# Minibinder design against a milkfish interferon

The target was the interferon alpha-1/13-like protein of the milkfish, Chanos chanos. Its site combined helical and loop residues, with exposed hydrophobic side chains beside charged ones. All structures and outcomes here are unverified computational predictions, not measurements.

Target sequence: MVFQSFTFLSAMLSVSMVWTMPTTCRLQVKLVETTFNLLEEMTGHFPFQCLPYNILIGFPKAAFQSDSSQQYNIGATKAVYDALKKIYLLFENDVFPDTWDAKTLDVFQNILYRQIEESKCVMDWTQGSQDDFPVRERVLSIFFEKITTYLQEKDFSFCAWETARKELLYALRFILKHASKHILWSSEQRGA

Starting binder, a 63-residue, two-helix design: NEARRRLLEALMKILEELYEALERLEARAEARGESPDDDEEAREAIRIYRVLFDIIDELRLEE

A model of the two together, with the target as the first chain:
């Protein structure tokens, strides 16, 4: 009797569909706030000893700006998603300062992963007019490349990581303060 | 926004001077076999540093 094998295979396929296809497409302010709080809480304030490492990498605020028009900017929404994804990738498979709380760092990475998976469908929005995401993505890429280059130049030292953390806290705070309207307006509709 | 830029530049210069003072206080604590946390002057300087750092960071955000 192979009924058990068929049932198991059917269940595996059903579980895969649920896990790889979120039921709603959501870019959530509360998860971004949690991400910011975790990154802040995993260690203390930027140490004064690291001030010689305190370069301004220059977060590209233009990636999230809208003109004064009444329209939501789909490109800005995609830029918020892209920034979160790039933050997640920056923390993937690296060794971090011993002063950073390992449990908090683990939760931080998991919350980012969850937000990315639940909201990646925003990148499929192409109905209506062309959006300006490619321009926004270009300036975001430059920012994250500068972070990676700086970390490499400083041999992934403690103070280089603190500088990266400081710039990411700034980026997340900017997103929460000035781009939150694009976060709250994630579409759940796939056919729109 | 020329005024904001000038304010930001002035605060960054003050931060640099505060850093030099903090280095001296840290060196003094080390010479005594102490942590900066054991020195009231160093603790106050670190507290002021944190406030100044956060003010600069907030001004960048409003830019």
């Amino acid at each position: 009797m192979v009924f058990q094998s068929f049932t198991f295979l059917s269940a595996m396929l059903s579980v895969s569909m649920v896990w790889t296809m979120p039921t709603t497409c959501r870019l959530q302010v509360k998860l971004v706030e949690t991400t910011f709080n975790l990154l802040e809480e995993m260690t203390g304030h930027f140490p004064f000893q690291c001030l010689p490492y305190n370069i301004l990498i220059g977060f590209p605020k233009a990636a999230f700006q809208s003109d004064s028009s009444q329209q939501y900017n789909i490109g800005a929404t995609k830029a918020v998603y892209d920034a979160l994804k790039k933050i997640y990738l920056l923390f993937e498979n690296d060794v971090f300062p011993d002063t950073w709380d390992a449990k908090t760092l683990d939760v931080f990475q998991n919350i980012l992963y969850r937000q990315i998976e639940e909201s990646k469908c925003v990148m499929d929005w192409t109905q209506g007019s062309q959006d300006d995401f490619p321009v926004r993505e270009r300036v975001l890429s430059i920012f994250f490349e500068k972070i990676t280059t700086y970390l490499q130049e400083k041999d992934f030292s403690f103070c280089a990581w603190e500088t990266a953390r400081k710039e990411l806290l700034y980026a997340l705070r900017f997103i929460l303060k000035h781009a939150s309207k694009h976060i709250l307006w994630s579409s759940e509709q796939r056919g729109a | 926004n020329e005024a904001r830029r000038r304010l930001l530049e002035a605060l960054m210069k003050i931060l640099e001077e505060l850093y030099e003072a903090l280095e001296r206080l840290e060196a003094r604590a080390e010479a005594r076999g102490e942590s900066p946390d054991d020195d009231e002057e160093a603790r106050e300087a670190i507290r002021i540093y944190r406030v100044l750092f956060d003010i600069i960071d907030e001004l960048r955000l409003e830019e």

Each variant was built on the best design so far, called the reference. Mutated residues belong to the binder, and their contact partners to the target.

## The C-terminal end of helix 2

The first variant was E58D/R60K/E63K. Binder Glu58 had formed a salt bridge with target Lys177, and Glu63 had grazed Lys61. Arg60 had lain against Leu56 and Tyr170, near Lys166, pairing with Glu167 and making backbone hydrogen bonds with Lys61 and Tyr170. The short version: likely much worse binding. No reliable pose emerged. Lysine retains arginine's charge, but may have been a poor substitute for its flat, hydrogen-bonding guanidinium group.

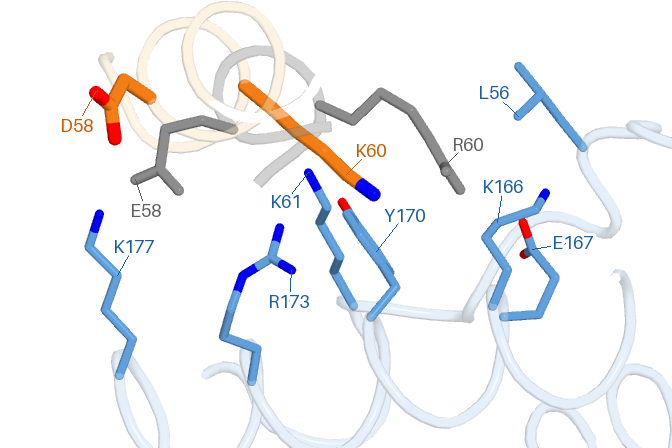
R60K and E58D overlaid on the reference pose near target Glu167, Tyr170 and Lys177, with old side chains gray, new ones orange and target residues blue. Throughout, dashed lines are the polar contacts of just the one model drawn; the text counts only contacts that most of the models share.

L22I/E58I/R60E replaced the same Glu58 and Arg60, plus Leu22, which had rested against target Phe48. Judged against the reference, it gave greatly diminished predicted binding. The model could not place it with confidence. Both residues' salt bridges were forfeited, and Glu60 may have been repelled by target Glu167.

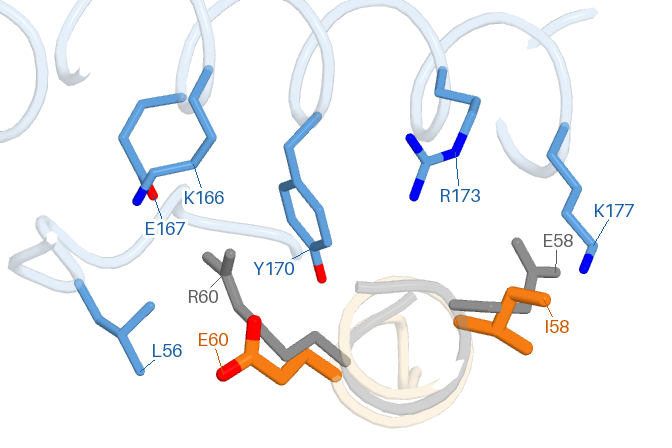
R60E and E58I overlaid on the reference pose near target Glu167, Tyr170 and Lys177.

Y49M/F53I/R60W changed Arg60 and two aromatics. Binder Tyr49 had contacted target His45, Pro47, Phe48 and Leu51 and hydrogen-bonded to the Phe46 backbone; Phe53 had met His45, Phe46, Leu51 and Lys166. These mutations sharply weakened predicted affinity. The binding mode was uncertain, but losing both rings and the charge plausibly undermined both ends of the interface.

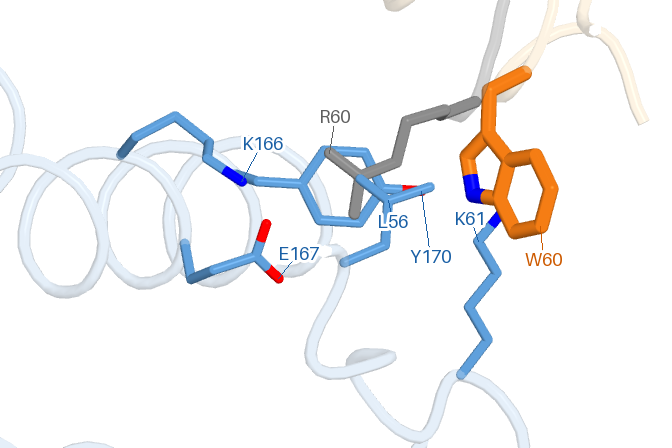
R60W overlaid on the reference pose near target Leu56, Glu167 and Tyr170.

In L61I/E62S, the original Leu61 had nestled among target Tyr170, Arg173, Phe174, Lys177 and His178, and Glu62 had paired with Lys177. The variant was expected to leave binding about as it was, and was not kept. Ile61 still met Tyr170, Arg173 and Phe174 and added a backbone hydrogen bond with His178, while Ser62 only brushed Lys177. The salt bridge may have been dispensable, or its loss offset.

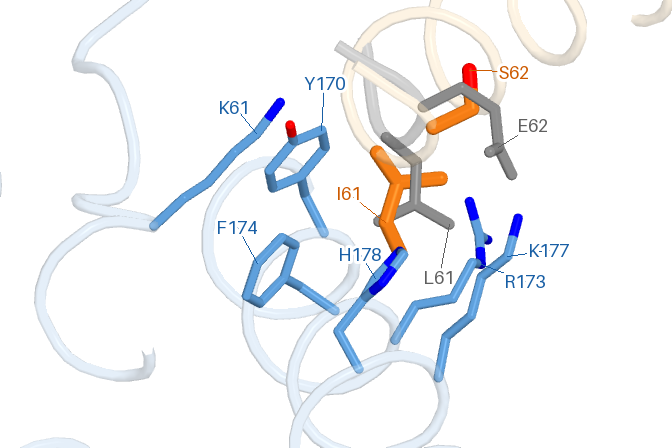
L61I and E62S beside target Tyr170, Phe174, Lys177 and His178.

L15I/E26V/R50Y/L61E also replaced Leu61. Binder Leu15 had touched target Leu51, Arg50 had touched His45, and Glu26 had met Phe48 and hydrogen-bonded to Gln49. Compared with the reference, the variant was predicted to have far lower affinity. It found no dependable pose. A carboxylate between target Tyr170 and Phe174 was one possible cause among several.

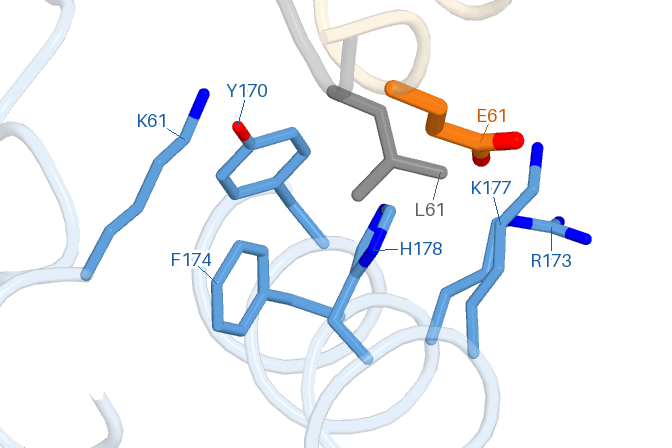
L61E beside target Tyr170, Arg173 and Phe174.

## The hydrophobic patch around target Phe48

Y19R/E63L replaced Tyr19, which had covered target Phe48, Leu51 and Pro52, and the peripheral Glu63. In short, binding was likely better, and this variant became the reference. Arg19 covered the same residues, presumably using its long aliphatic stem, and Leu63 made a backbone hydrogen bond with target Lys61. Some contacts elsewhere lapsed, so the interface did not clearly explain the gain.

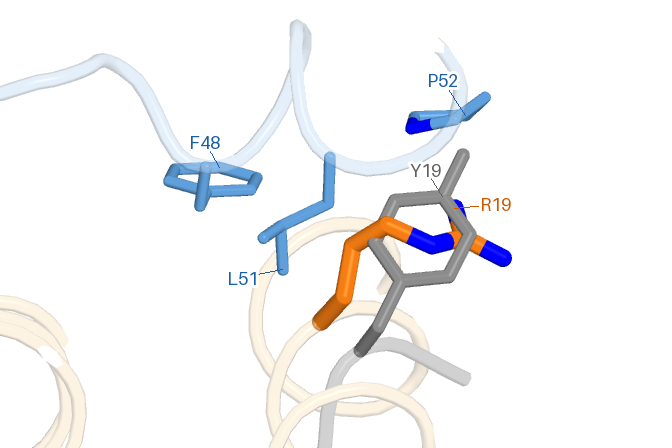
Y19R beside target Phe48, Leu51 and Pro52.

Next came L8M/Y49F/E58D/L61M. Binder Leu8 had lacked a steady partner, Tyr49 had bonded to the target's Phe46 backbone, Glu58 had paired with Lys177, and Leu61 had met Tyr170, Arg173 and Phe174. Against the reference, predicted binding improved, and all four mutations were carried forward. Met8 stayed out of the interface, Phe49 kept Phe48 and Leu51 without the hydrogen bond, Asp58 paired with Arg173, and Met61 additionally reached His178. Flexible methionine may have fitted the aromatic surface better, though no mutation was isolated.

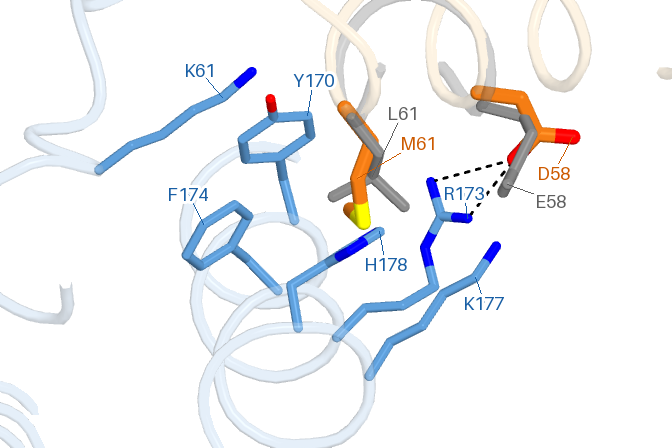
L61M and E58D beside target Tyr170, Arg173, Lys177 and His178.

F53Y/L63M altered Phe53, then touching target His45, Phe46, Asn54 and Lys166, and Leu63, which skimmed Lys61. The pair weakened predicted affinity. Tyr53 kept those neighbours and hydrogen-bonded to Asn54, Met63 remained marginal, and binder Met61 lost target His178. The new bond may not have repaid the cost of taking a hydroxyl out of water.

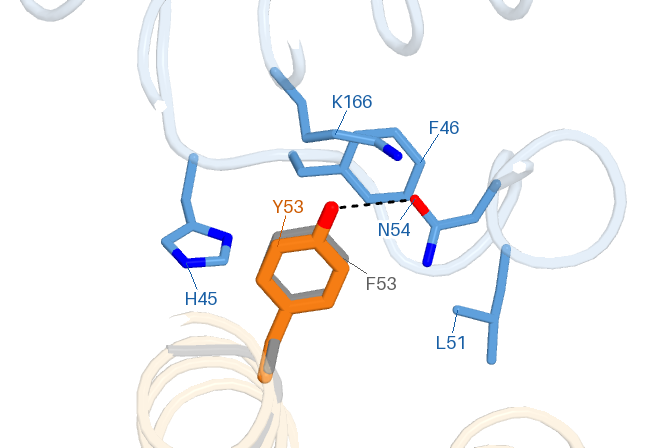
F53Y beside target His45, Phe46, Asn54 and Lys166.

## The two flanks, around target Gln49 and Tyr170

E26L/R60I/M61W replaced Glu26, bonded to target Gln49; Arg60, paired with Glu167; and Met61, seated against Tyr170 and Phe174. It was expected to weaken binding severely. No convincing complex was modelled. Leucine and isoleucine could not reproduce the polar links, and tryptophan may have been too bulky.

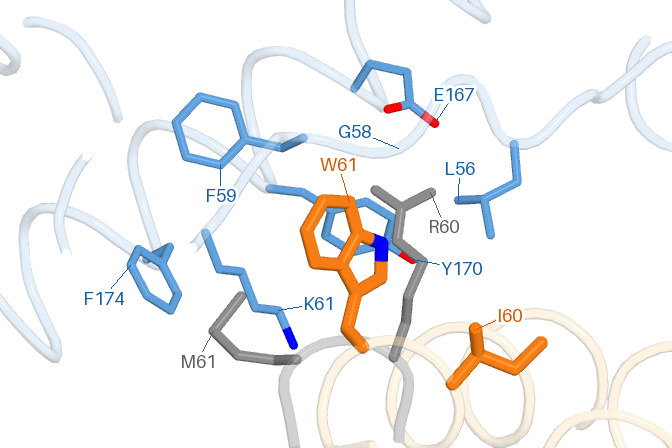
M61W and R60I beside target Leu56, Glu167, Tyr170 and Phe174.

E23I/F49M/M61D changed Met61 along with Glu23, at the fringe of target Phe48, and Phe49, against Phe48 and Leu51. Relative to the reference, it was predicted to reduce affinity greatly. Its placement was unresolved. As in earlier variants, an acid at binder position 61 or the missing ring at 49 may have spoiled hydrophobic packing.

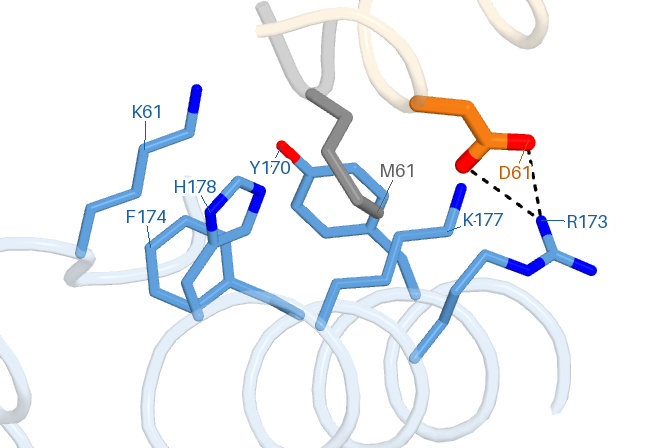
M61D beside target Tyr170, Arg173 and Phe174.

## Helix 1 and the middle of helix 2

In L22R/F53L/D57E, the original Leu22 had touched target Phe48, Phe53 had lain by His45, Phe46, Asn54 and Lys166, and Asp57 had met Tyr170 and paired with Arg173. The short version: likely far worse binding. Arg22 added contacts with Gln49 and Pro52 and Glu57 kept the salt bridge, but Leu53 only skimmed Phe46 and Asn54. Binder Glu26 also lost its hydrogen bond to target Gln49. Leucine probably underfilled the ring's space.

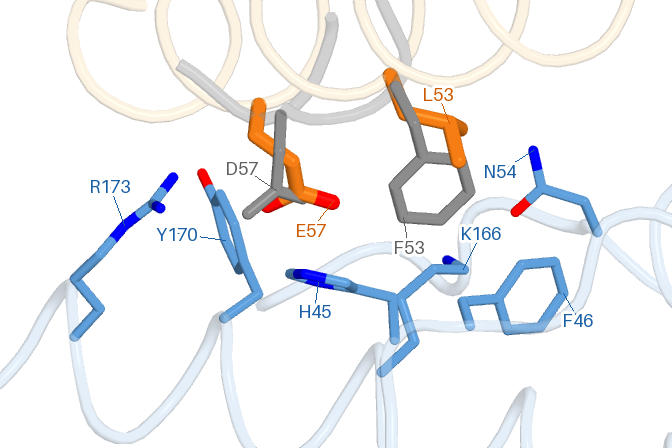
F53L and D57E beside target Phe46, Asn54, Tyr170 and Arg173.

R19Q/L22H replaced Arg19, over target Phe48, Leu51 and Pro52, and Leu22, against Phe48. Judged against the reference, it gave much poorer predicted binding. Both new residues kept those partners and a few contacts appeared elsewhere, though binder Glu26 again lost its bond to Gln49. The contacts hardly explained so large a drop; polar histidine may have suited Phe48 poorly.

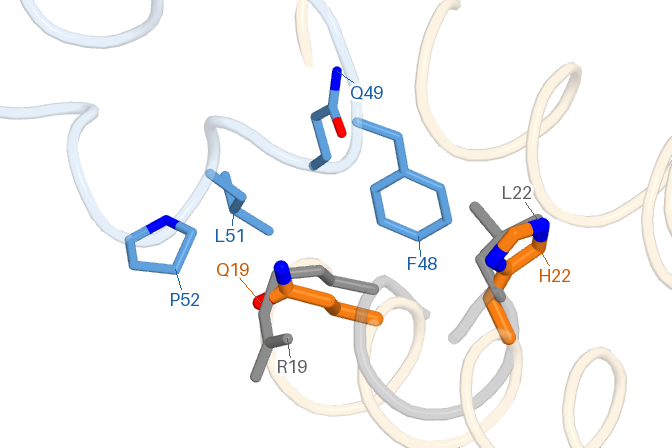
R19Q and L22H beside target Phe48, Gln49, Leu51 and Pro52.

R19Y/E23W/R60N restored tyrosine over target Phe48, Leu51 and Pro52, enlarged Glu23 at the edge of Phe48, and replaced Arg60, the partner of Glu167. Predicted affinity fell steeply. No trustworthy pose was found. Tyr19 had been tolerated at the start, so the likelier causes were bulky Trp23 or short, neutral Asn60.

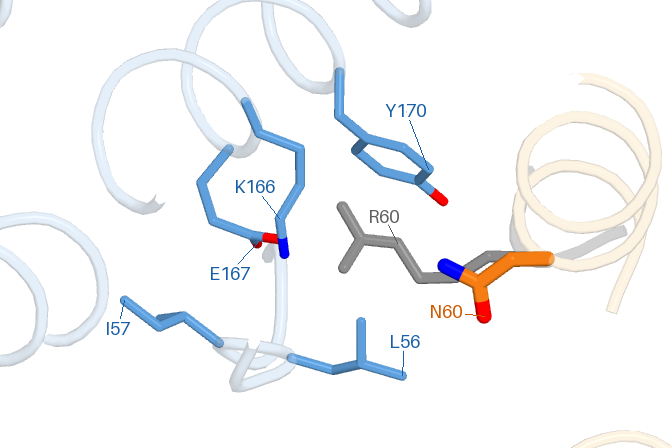
R60N overlaid on the reference pose near target Leu56, Glu167 and Tyr170.

L15V/L63W changed Leu15, against target Leu51, and Leu63, in slight contact with Lys61. It was expected to weaken binding greatly. Both contacts persisted, leaving the drop unexplained. Beta-branched valine may have destabilized helix 1, as isoleucine could have done earlier.

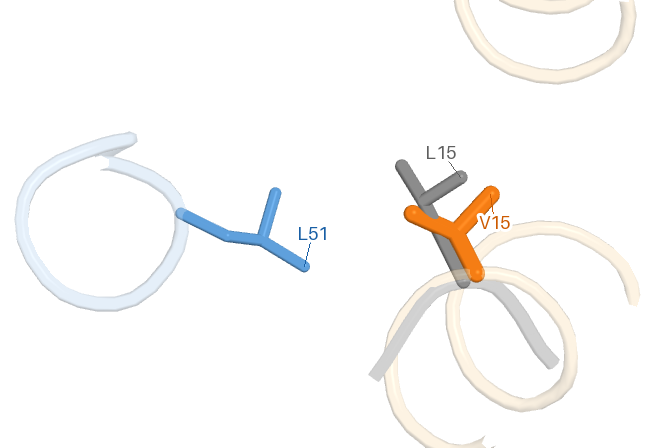
L15V beside target Leu51.

E26R/I46M/F49A/D57S replaced three binder residues around target Phe48, including Gln49's partner Glu26, and also Asp57, paired with Arg173. Compared with the reference, it was predicted to lose much affinity. Met46 still met Phe48 and Ser57 hydrogen-bonded to Arg173, but Arg26 only brushed Gln49 and Ala49 had no steady partner. Binder Arg19 also lost Phe48. Uncovering this hydrophobic patch was probably costly.

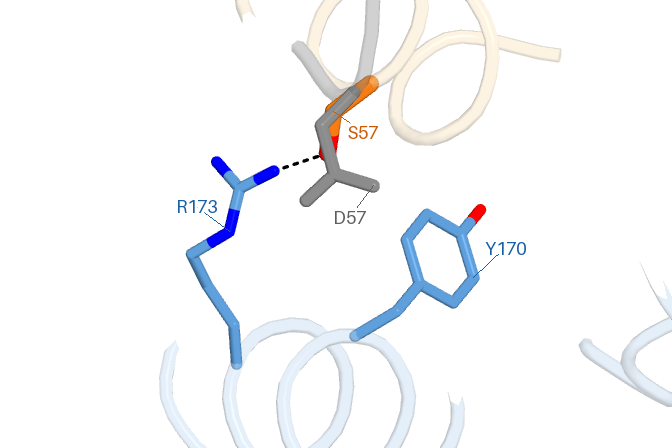
D57S beside target Tyr170 and Arg173.

In R50N/I56Y/D57M, the original Arg50 had touched target His45, Ile56 had made no lasting contact, and Asp57 had met Tyr170 and paired with Arg173. In short, binding was likely better, and the variant became the reference. Asn50 kept His45, binder Tyr56 reached target Leu56, and Met57 lay against Lys166 and Tyr170. Binder Met12 and Phe53 gained target Leu51 as Leu15 left it, while Phe53 and Asp54 lost His45. Added nonpolar contact may have outweighed the lost salt bridge, though no single mutation could be credited.

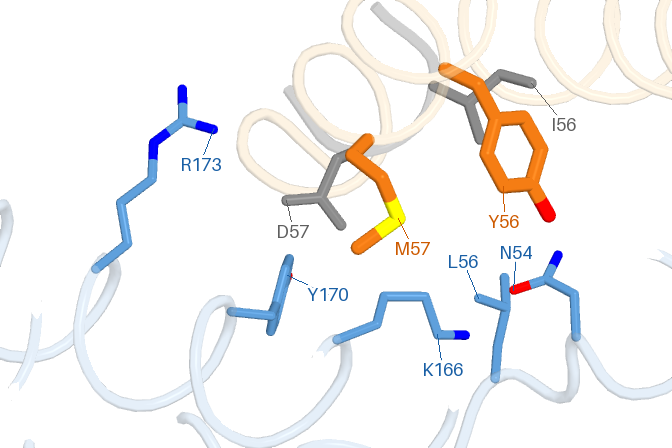
D57M and I56Y beside target Leu56, Lys166, Tyr170 and Arg173.

## What the target wants from a binder

The best design combined Y19R/E63L, L8M/Y49F/E58D/L61M and R50N/I56Y/D57M. It had a confidently modelled interface and far better predicted binding than the start.

Final sequence: NEARRRLMEALMKILEELREALERLEARAEARGESPDDDEEAREAIRIFNVLFDIYMDLRMEL

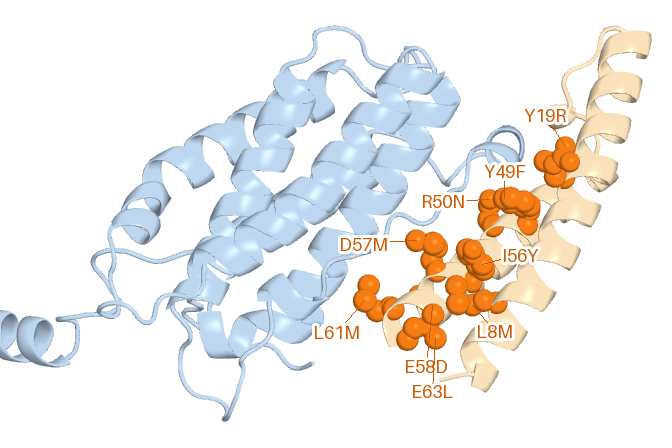
The final complex, with the target pale blue, the binder pale orange and side chains that differ from the start as orange spheres.

The predictions favored covering target Phe48 and Leu51 with binder Met12, Arg19, Leu22, Ile46 and rings at 49 and 53, with Glu26 bonding to target Gln49. Position 49 could do without a hydroxyl, and phenylalanine seemed best at 53.

Around target Leu56 and Tyr170, they favored binder Tyr56, Met57 and a medium-sized hydrophobic residue at 61. Binder Arg60 paired with target Glu167, and every variant replacing it fared far worse. Binder Asp58 and Glu62 complemented target Arg173 and Lys177, although Glu62 appeared less essential.

The predictions disfavored variants with acids or tryptophan at binder position 61, nonaromatic residues at 49 or 53, beta-branching at 15, or replacements of Leu22 or Glu26. Because mutations always came in groups, these single-position preferences remained inferences.